The starting design was a nanobody modelled against the DNA sulfur modification protein DndE from Campylobacterota. It sat across a mostly helical surface, with CDR3 on a hydrophobic patch, CDR2 beside it and framework residues leaning on a neighbouring loop.

Target sequence: MIRTTQDIENYIYPLSKMLNLENEPKWVILRFMINISLSLEQPYEEEKIESFDGKEYRLEQITGEGKGSEDFTKLFWDMIEVFDDKTITSKRQLEENLQKHIIRGYLILKTSLKHDSNIFEFLGQDF

Starting nanobody: EVQLLESGGGEVQPGGSLRLSCAASGFTFSDYYMHWYRQAPGKQREWVSTITTSGSTFYAESVKGRFTISRDNAKNTLYLQMSSLRAEDTAVYYCARSSKIVFMPSVWGQGTLVTVKP

This is the structural model for those sequences.
Amino acid sequence: MIRTTQDIENYIYPLSKMLNLENEPKWVILRFMINISLSLEQPYEEEKIESFDGKEYRLEQITGEGKGSEDFTKLFWDMIEVFDDKTITSKRQLEENLQKHIIRGYLILKTSLKHDSNIFEFLGQDF
Amino acid sequence: EVQLLESGGGEVQPGGSLRLSCAASGFTFSDYYMHWYRQAPGKQREWVSTITTSGSTFYAESVKGRFTISRDNAKNTLYLQMSSLRAEDTAVYYCARSSKIVFMPSVWGQGTLVTVKP
Repeated sequence: MIRTTQDIENYIYPLSKMLNLENEPKWVILRFMINISLSLEQPYEEEKIESFDGKEYRLEQITGEGKGSEDFTKLFWDMIEVFDDKTITSKRQLEENLQKHIIRGYLILKTSLKHDSNIFEFLGQDF
Repeated sequence: EVQLLESGGGEVQPGGSLRLSCAASGFTFSDYYMHWYRQAPGKQREWVSTITTSGSTFYAESVKGRFTISRDNAKNTLYLQMSSLRAEDTAVYYCARSSKIVFMPSVWGQGTLVTVKP
């Protein structure tokens, strides 16, 4: 299971509106946060998290396993190994690392996307 | 405006090689992650390979060691060098672009057919 904080849960709907994705499941928005974090191409530095007081998600919801072009399982796995300089040998280790990348992705978005920002200019594309 | 056009598909025997190209236009190519996907008859489209803006490369397990993704930012062109081709590599191959900051593909080419026949 992948766990979130309440701050992250409170950000999902506002972010989904900015992305024109309000009709998508919440894990699509969490997957977007992982993408933001991994796009830094920099190792994750450990952040102190006091509690995961949000929600729980299944790994396959987050990775999109079996969803064709939305299946990021292998790509996330390999990017974490390369950028974080880690070896991942189990789905549990993948869950733990994706949870960390959700947190970093959230922090990047919260600090970079003010309410007056144009999300499409930030992304360089339309959604 | 934003366009991706694949080429280089064709028929090849098992163990053979092909080089796919994807010509990009309408955007600053070097600012984007680029991807190859493929779709075999009756199957879902699946991820094959990704190249980042910094040039890091990633591959699906089924093609690792046999396929090489590359980009030429001066020519706005993405490549997929395929070798040791197998029957299961038969598919329509698509290039795809993601955004500057995420690698979720949102722009797709029309595809080029690769057929591996005995």

Every structure and change in binding described here came from a computer model's assessment of the interface, and none was measured. Residues are numbered sequentially along each chain, without an antibody numbering scheme.

In CDR3, I101 and V102 lay against target I36, while F103 reached among target F72, L75, F76 and M79. In CDR2, F58 covered the target helix from L75 to F83. Nanobody Y33 and S54 hydrogen-bonded to target E41. This design was the first baseline, and a mutant replaced the baseline only by improving on it.

S99D was predicted to bind more weakly and was set aside. The CDR3 serine had rested against target Q125. The model could not place the aspartate mutant reliably, so there were no new contacts to explain the loss.

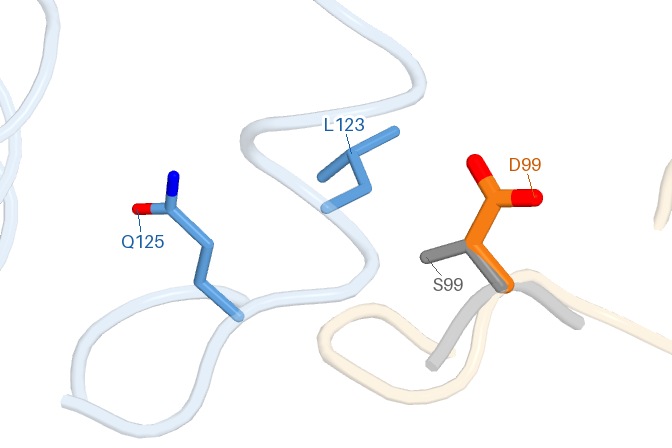
S99D is shown near target L123 and Q125, with the old side chain in gray, the new one in orange and target residues in blue. Only one of the repeated predictions is pictured each time, with dashes for its possible hydrogen bonds; the text counts only contacts that most of the models share.

I101L was computed to be unfavorable, leaving the baseline unchanged. The isoleucine had touched target I36 and F122, and its backbone had hydrogen-bonded to target S39. Leucine is equally large but branches differently, and how it would sit remained uncertain in this model.

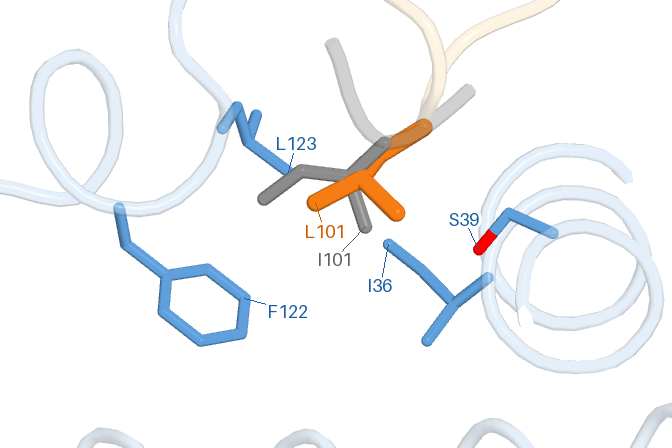
I101L is shown with target I36, S39, F122 and L123.

With F58I, predicted affinity was much lower. The CDR2 ring had spanned target L75, D78, M79, V82 and F83, and the mutant had no dependable binding orientation. A smaller, branched side chain probably could not cover the same stretch of helix.

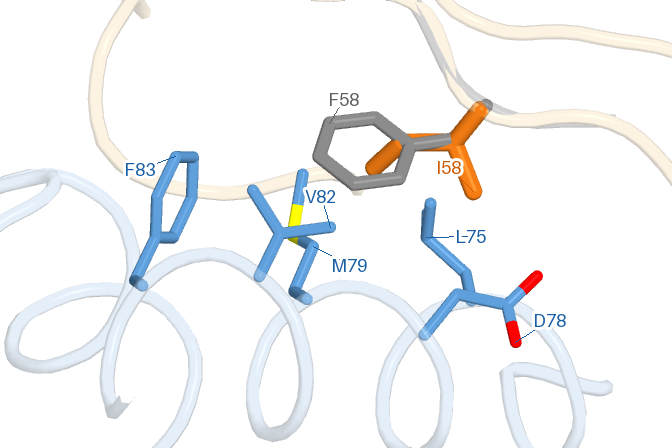
F58I is overlaid on the baseline pose beside target L75, D78, M79, V82 and F83.

M104Q was predicted to bind more tightly and became the baseline. Methionine at this CDR3 position had touched only target F72, whereas glutamine also reached E70. Elsewhere, nanobody S56 gained a hydrogen bond to target E41, the I101 backbone gained one to target N35, and V102 met target F127. A polar amide may better suit this border between an aromatic ring and an acidic loop residue.

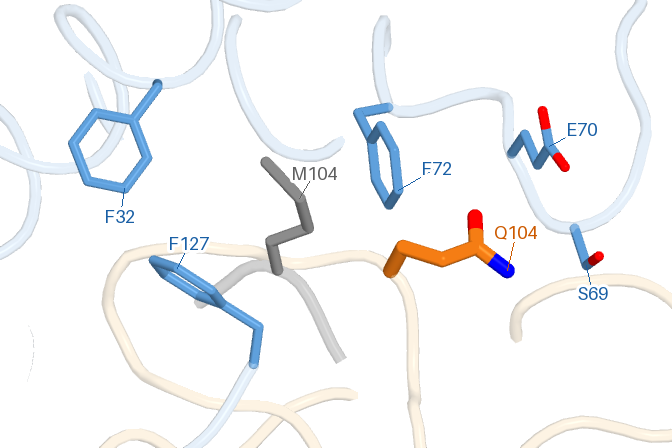
M104Q is shown with target F32, S69, E70, F72 and F127.

F103M was computed to be favorable and was carried forward with M104Q. Methionine kept the ring's contacts with target N35, F72, L75, F76 and M79, giving up only L38. The contacts alone did not explain the gain, although a flexible hydrophobic chain may fit this pocket more easily than a rigid ring.

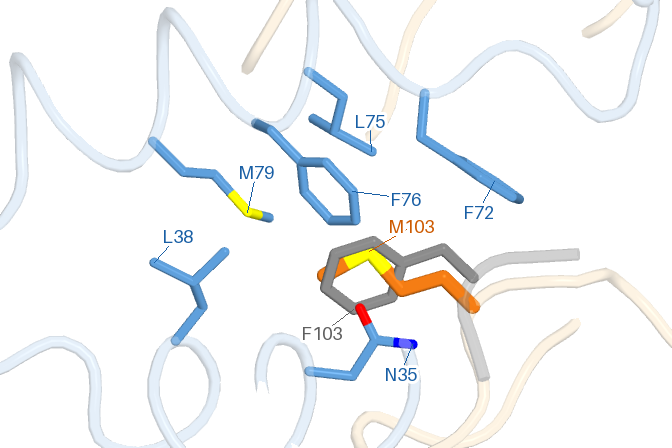
F103M is shown among target N35, L38, F72, L75, F76 and M79.

Predicted affinity was far lower for K100P. In the baseline, this CDR3 lysine now lay against target S39. Proline made no lasting contact with the target, and the nanobody shifted position. Because proline restricts the backbone and removes its amide hydrogen, it may have distorted the loop.

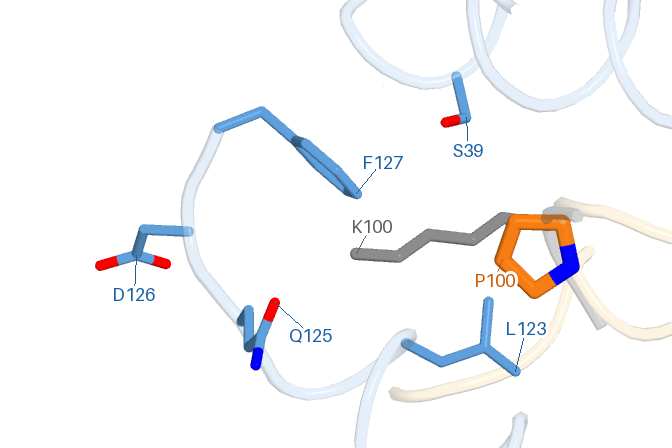
K100P is shown near target S39, L123, Q125, D126 and F127.

M103D was computed to be strongly unfavorable. Aspartate formed a salt bridge with target R31 and a hydrogen bond to N35 and still touched F72, but it lost L75, F76 and M79. The hydrogen bonds from nanobody S56 to target E41 and from the I101 backbone to target N35 also disappeared, though others formed nearby. The new polar interactions apparently could not repay the cost of putting a charge in a hydrophobic pocket.

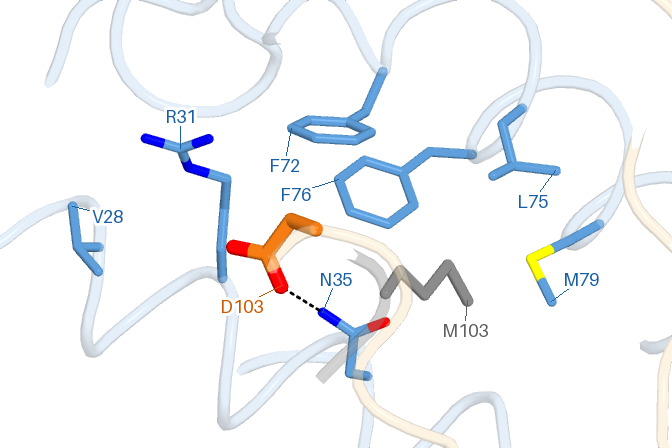
M103D is shown with target R31, N35, F72, L75, F76 and M79.

I101L, tried again on the M104Q/F103M baseline, left predicted affinity about the same and was not kept. Leucine preserved the backbone hydrogen bond to target N35 and the contacts with I36 and L123, while trading target F32 and F127 for Q125. The same mutation had been unfavorable in the starting design, so its computed effect depended on the surrounding loop.

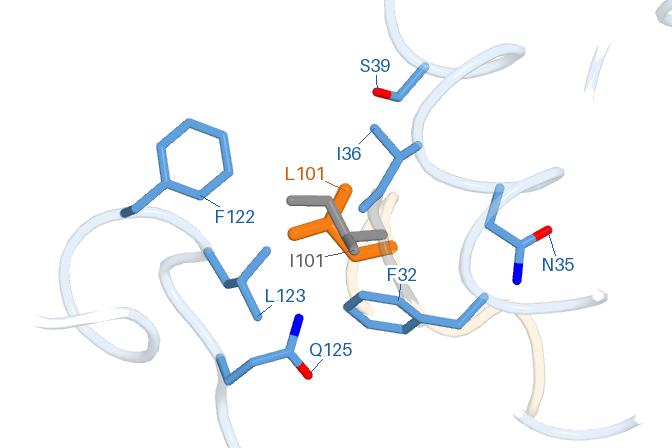
I101L is shown with target F32, N35, I36, L123 and Q125.

K100F was predicted to bind much more weakly. Phenylalanine still touched target S39, and the only contact lost was between nanobody T52 and target E41. So small a change did not readily account for the drop, but the position may prefer a flexible, positively charged side chain.

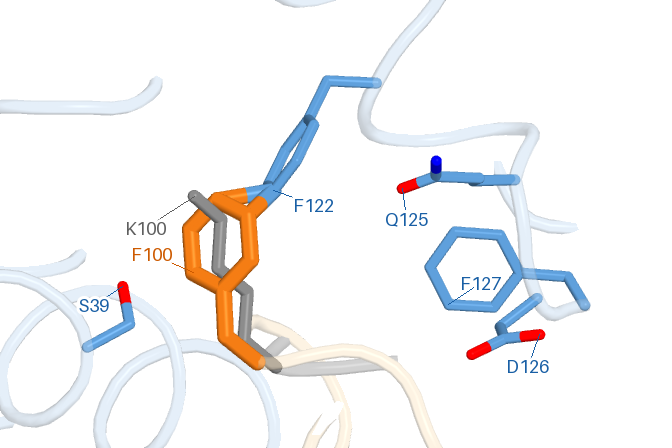
K100F is shown near target S39, F122, Q125, D126 and F127.

For F58D, predicted affinity was far lower. The nanobody adopted a different orientation, in which the aspartate hydrogen-bonded to target N118, away from the helix the ring had covered. A carboxylate is plausibly a poor match for that patch, which is largely hydrophobic and already carries the negative charge of target D78.

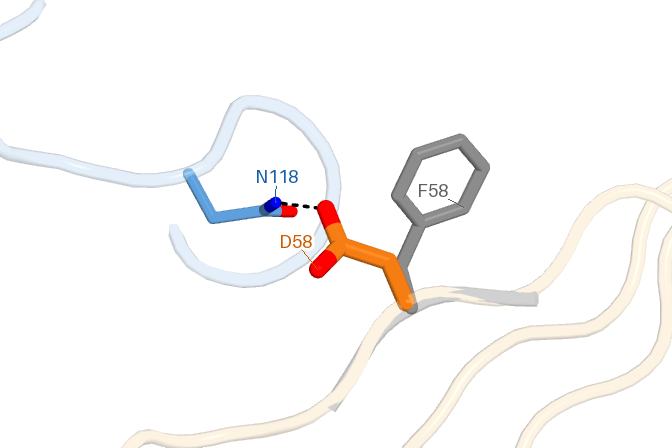
F58D is shown near target N118, with the baseline nanobody overlaid on the mutant's pose.

Y33F, in CDR1, was computed to be highly unfavorable. The baseline tyrosine only grazed target L38, S39, E41 and M79, while phenylalanine settled against E41 and M79. Nanobody T53 gained a hydrogen bond to target E41, but S56 lost its hold on target E41 and F83, and M103 lost target L75. The tyrosine had bonded to E41 in the starting design, so its hydroxyl may help organize this polar corner.

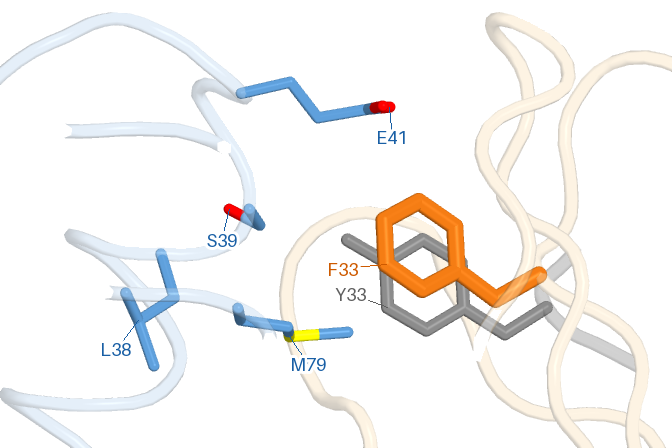
Y33F is shown with target L38, S39, E41 and M79.

Y33R was predicted to bind far more weakly. Arginine hydrogen-bonded to target N35 and S39 and touched M79. Meanwhile, nanobody K100 lost its contact with S39, and the I101 backbone lost its bond to N35. The arginine seems to have competed with CDR3 for the same partners.

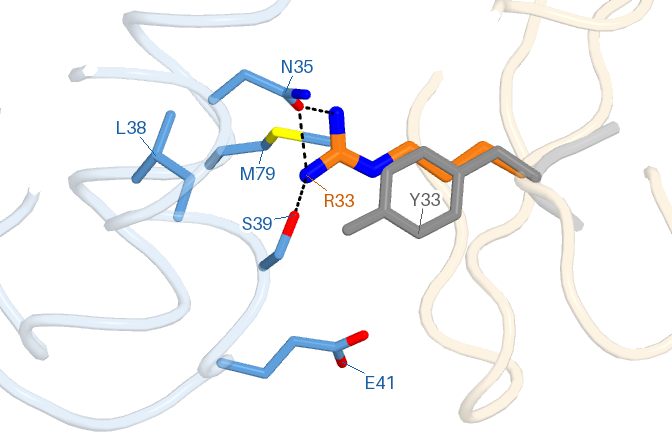
Y33R is shown with target N35, L38, S39, E41 and M79.

F58I, repeated on the M104Q/F103M baseline, again gave much lower predicted affinity. This time the mutant could be placed: isoleucine reached target D78 and M79 but missed L75, V82 and F83. Nanobody Y33 gained a hydrogen bond to target E41, while E61 lost its salt bridge to target K74. The smaller footprint supported the idea that this helix needs a broad side chain.

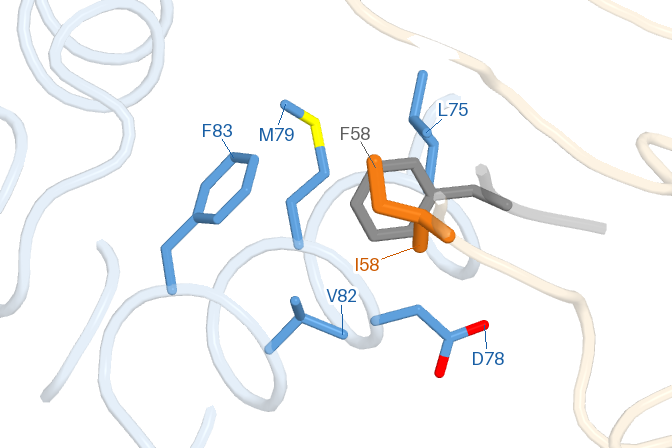
F58I is shown beside target L75, D78, M79, V82 and F83.

K100E was computed to be very unfavorable. The lysine had rested on target S39, and with the charge reversed the model found no convincing arrangement for the complex. Repulsion from nearby target D126 is one possibility, but no contact demonstrated it.

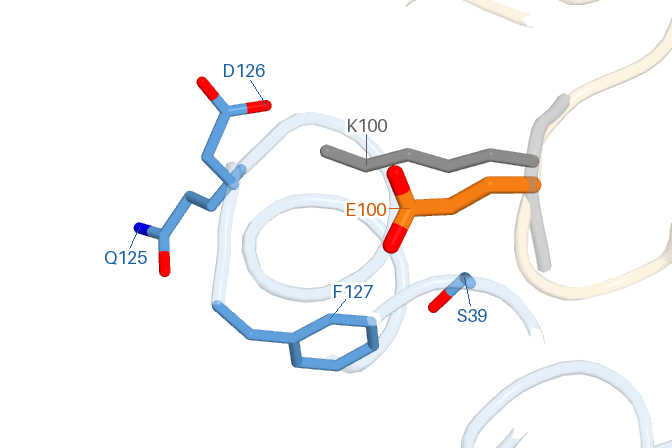
K100E is overlaid on the baseline pose near target S39, Q125, D126 and F127.

K100R was predicted to bind about as tightly as the baseline, so lysine stayed. Arginine made the same contact with target S39. Set against proline, phenylalanine and glutamate, this suggested that a long, positively charged side chain matters here, even without a modelled salt bridge.

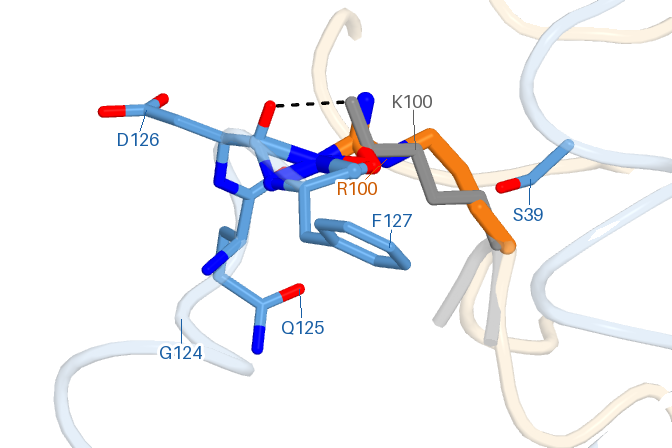
K100R is shown near target S39, G124, Q125, D126 and F127.

Predicted affinity was higher with T52S, which joined the baseline. This CDR2 serine kept the threonine's hydrogen bond to target E41 without pressing against that residue. New hydrogen bonds linked nanobody Y33 to target E41, Q44 to the backbone of target G66, and the Y59 backbone to target D78. In exchange, F58 lost target L75 and E61 lost its salt bridge to target K74. Removing a methyl group may have let the nanobody settle more comfortably around E41.

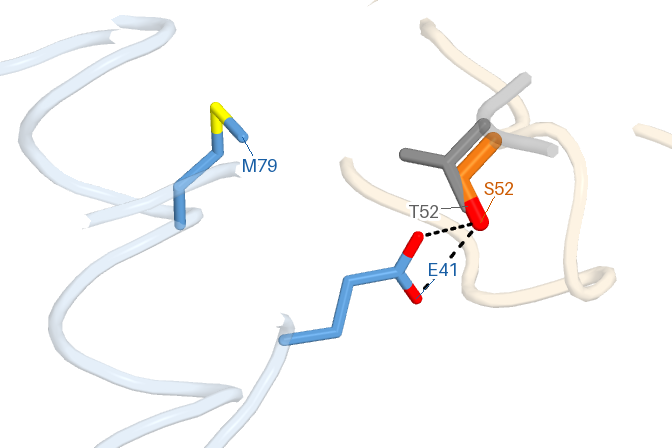
T52S is shown with target E41 and M79.

D31S was computed to be roughly neutral and was not adopted. The CDR1 aspartate had no persistent partner on the target, while the serine mutant bonded to target Q125 through its backbone. That extra hydrogen bond brought no clear predicted benefit.

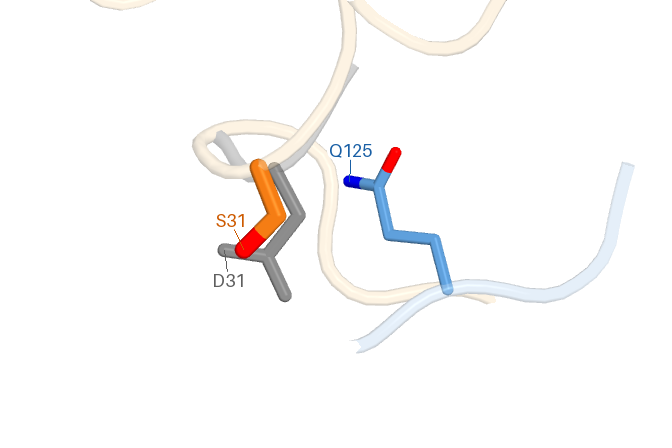
D31S is shown with target Q125.

The best design overall was T52S/F103M/M104Q. It was predicted to bind much more tightly than the starting nanobody, with moderate confidence in the modelled interface.

Final nanobody: EVQLLESGGGEVQPGGSLRLSCAASGFTFSDYYMHWYRQAPGKQREWVSTISTSGSTFYAESVKGRFTISRDNAKNTLYLQMSSLRAEDTAVYYCARSSKIVMQPSVWGQGTLVTVKP

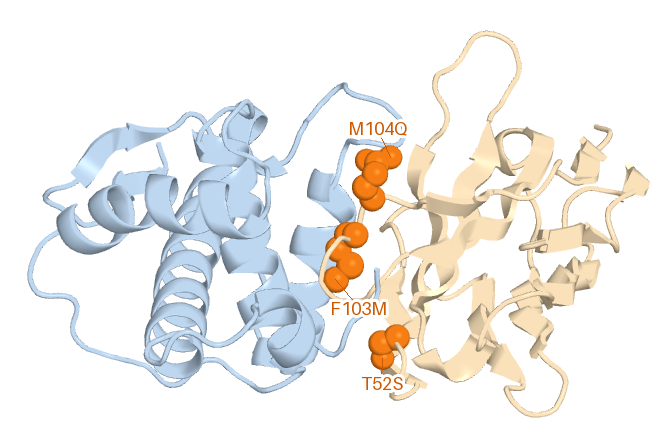
The final complex is shown with the target in pale blue, the nanobody in pale orange and the side chains of T52S/F103M/M104Q as orange spheres.

Against this target, the predictions favored hydrophobic anchors bordered by polar residues. Nanobody position 58 needed a broad aromatic ring across target D78, M79, V82 and F83. Position 103 did best with flexible methionine against target F72, L75 and M79. Position 101 lay against target I36 and L123, accepting either isoleucine or leucine once F103M/M104Q was in place.

Around those anchors, the predictions favored the hydroxyls of nanobody Y33, S52, S54 and S56 gathered on target E41, glutamine at 104 beside target E70 and F72, and lysine or arginine at 100 next to target S39. They disfavored acidic residues at nanobody positions 58, 99, 100 and 103, a smaller branched side chain at 58, proline or phenylalanine at 100, and phenylalanine or arginine at 33. New hydrogen bonds or salt bridges did not raise predicted affinity when they came at the expense of a hydrophobic anchor or took over the partners of CDR3.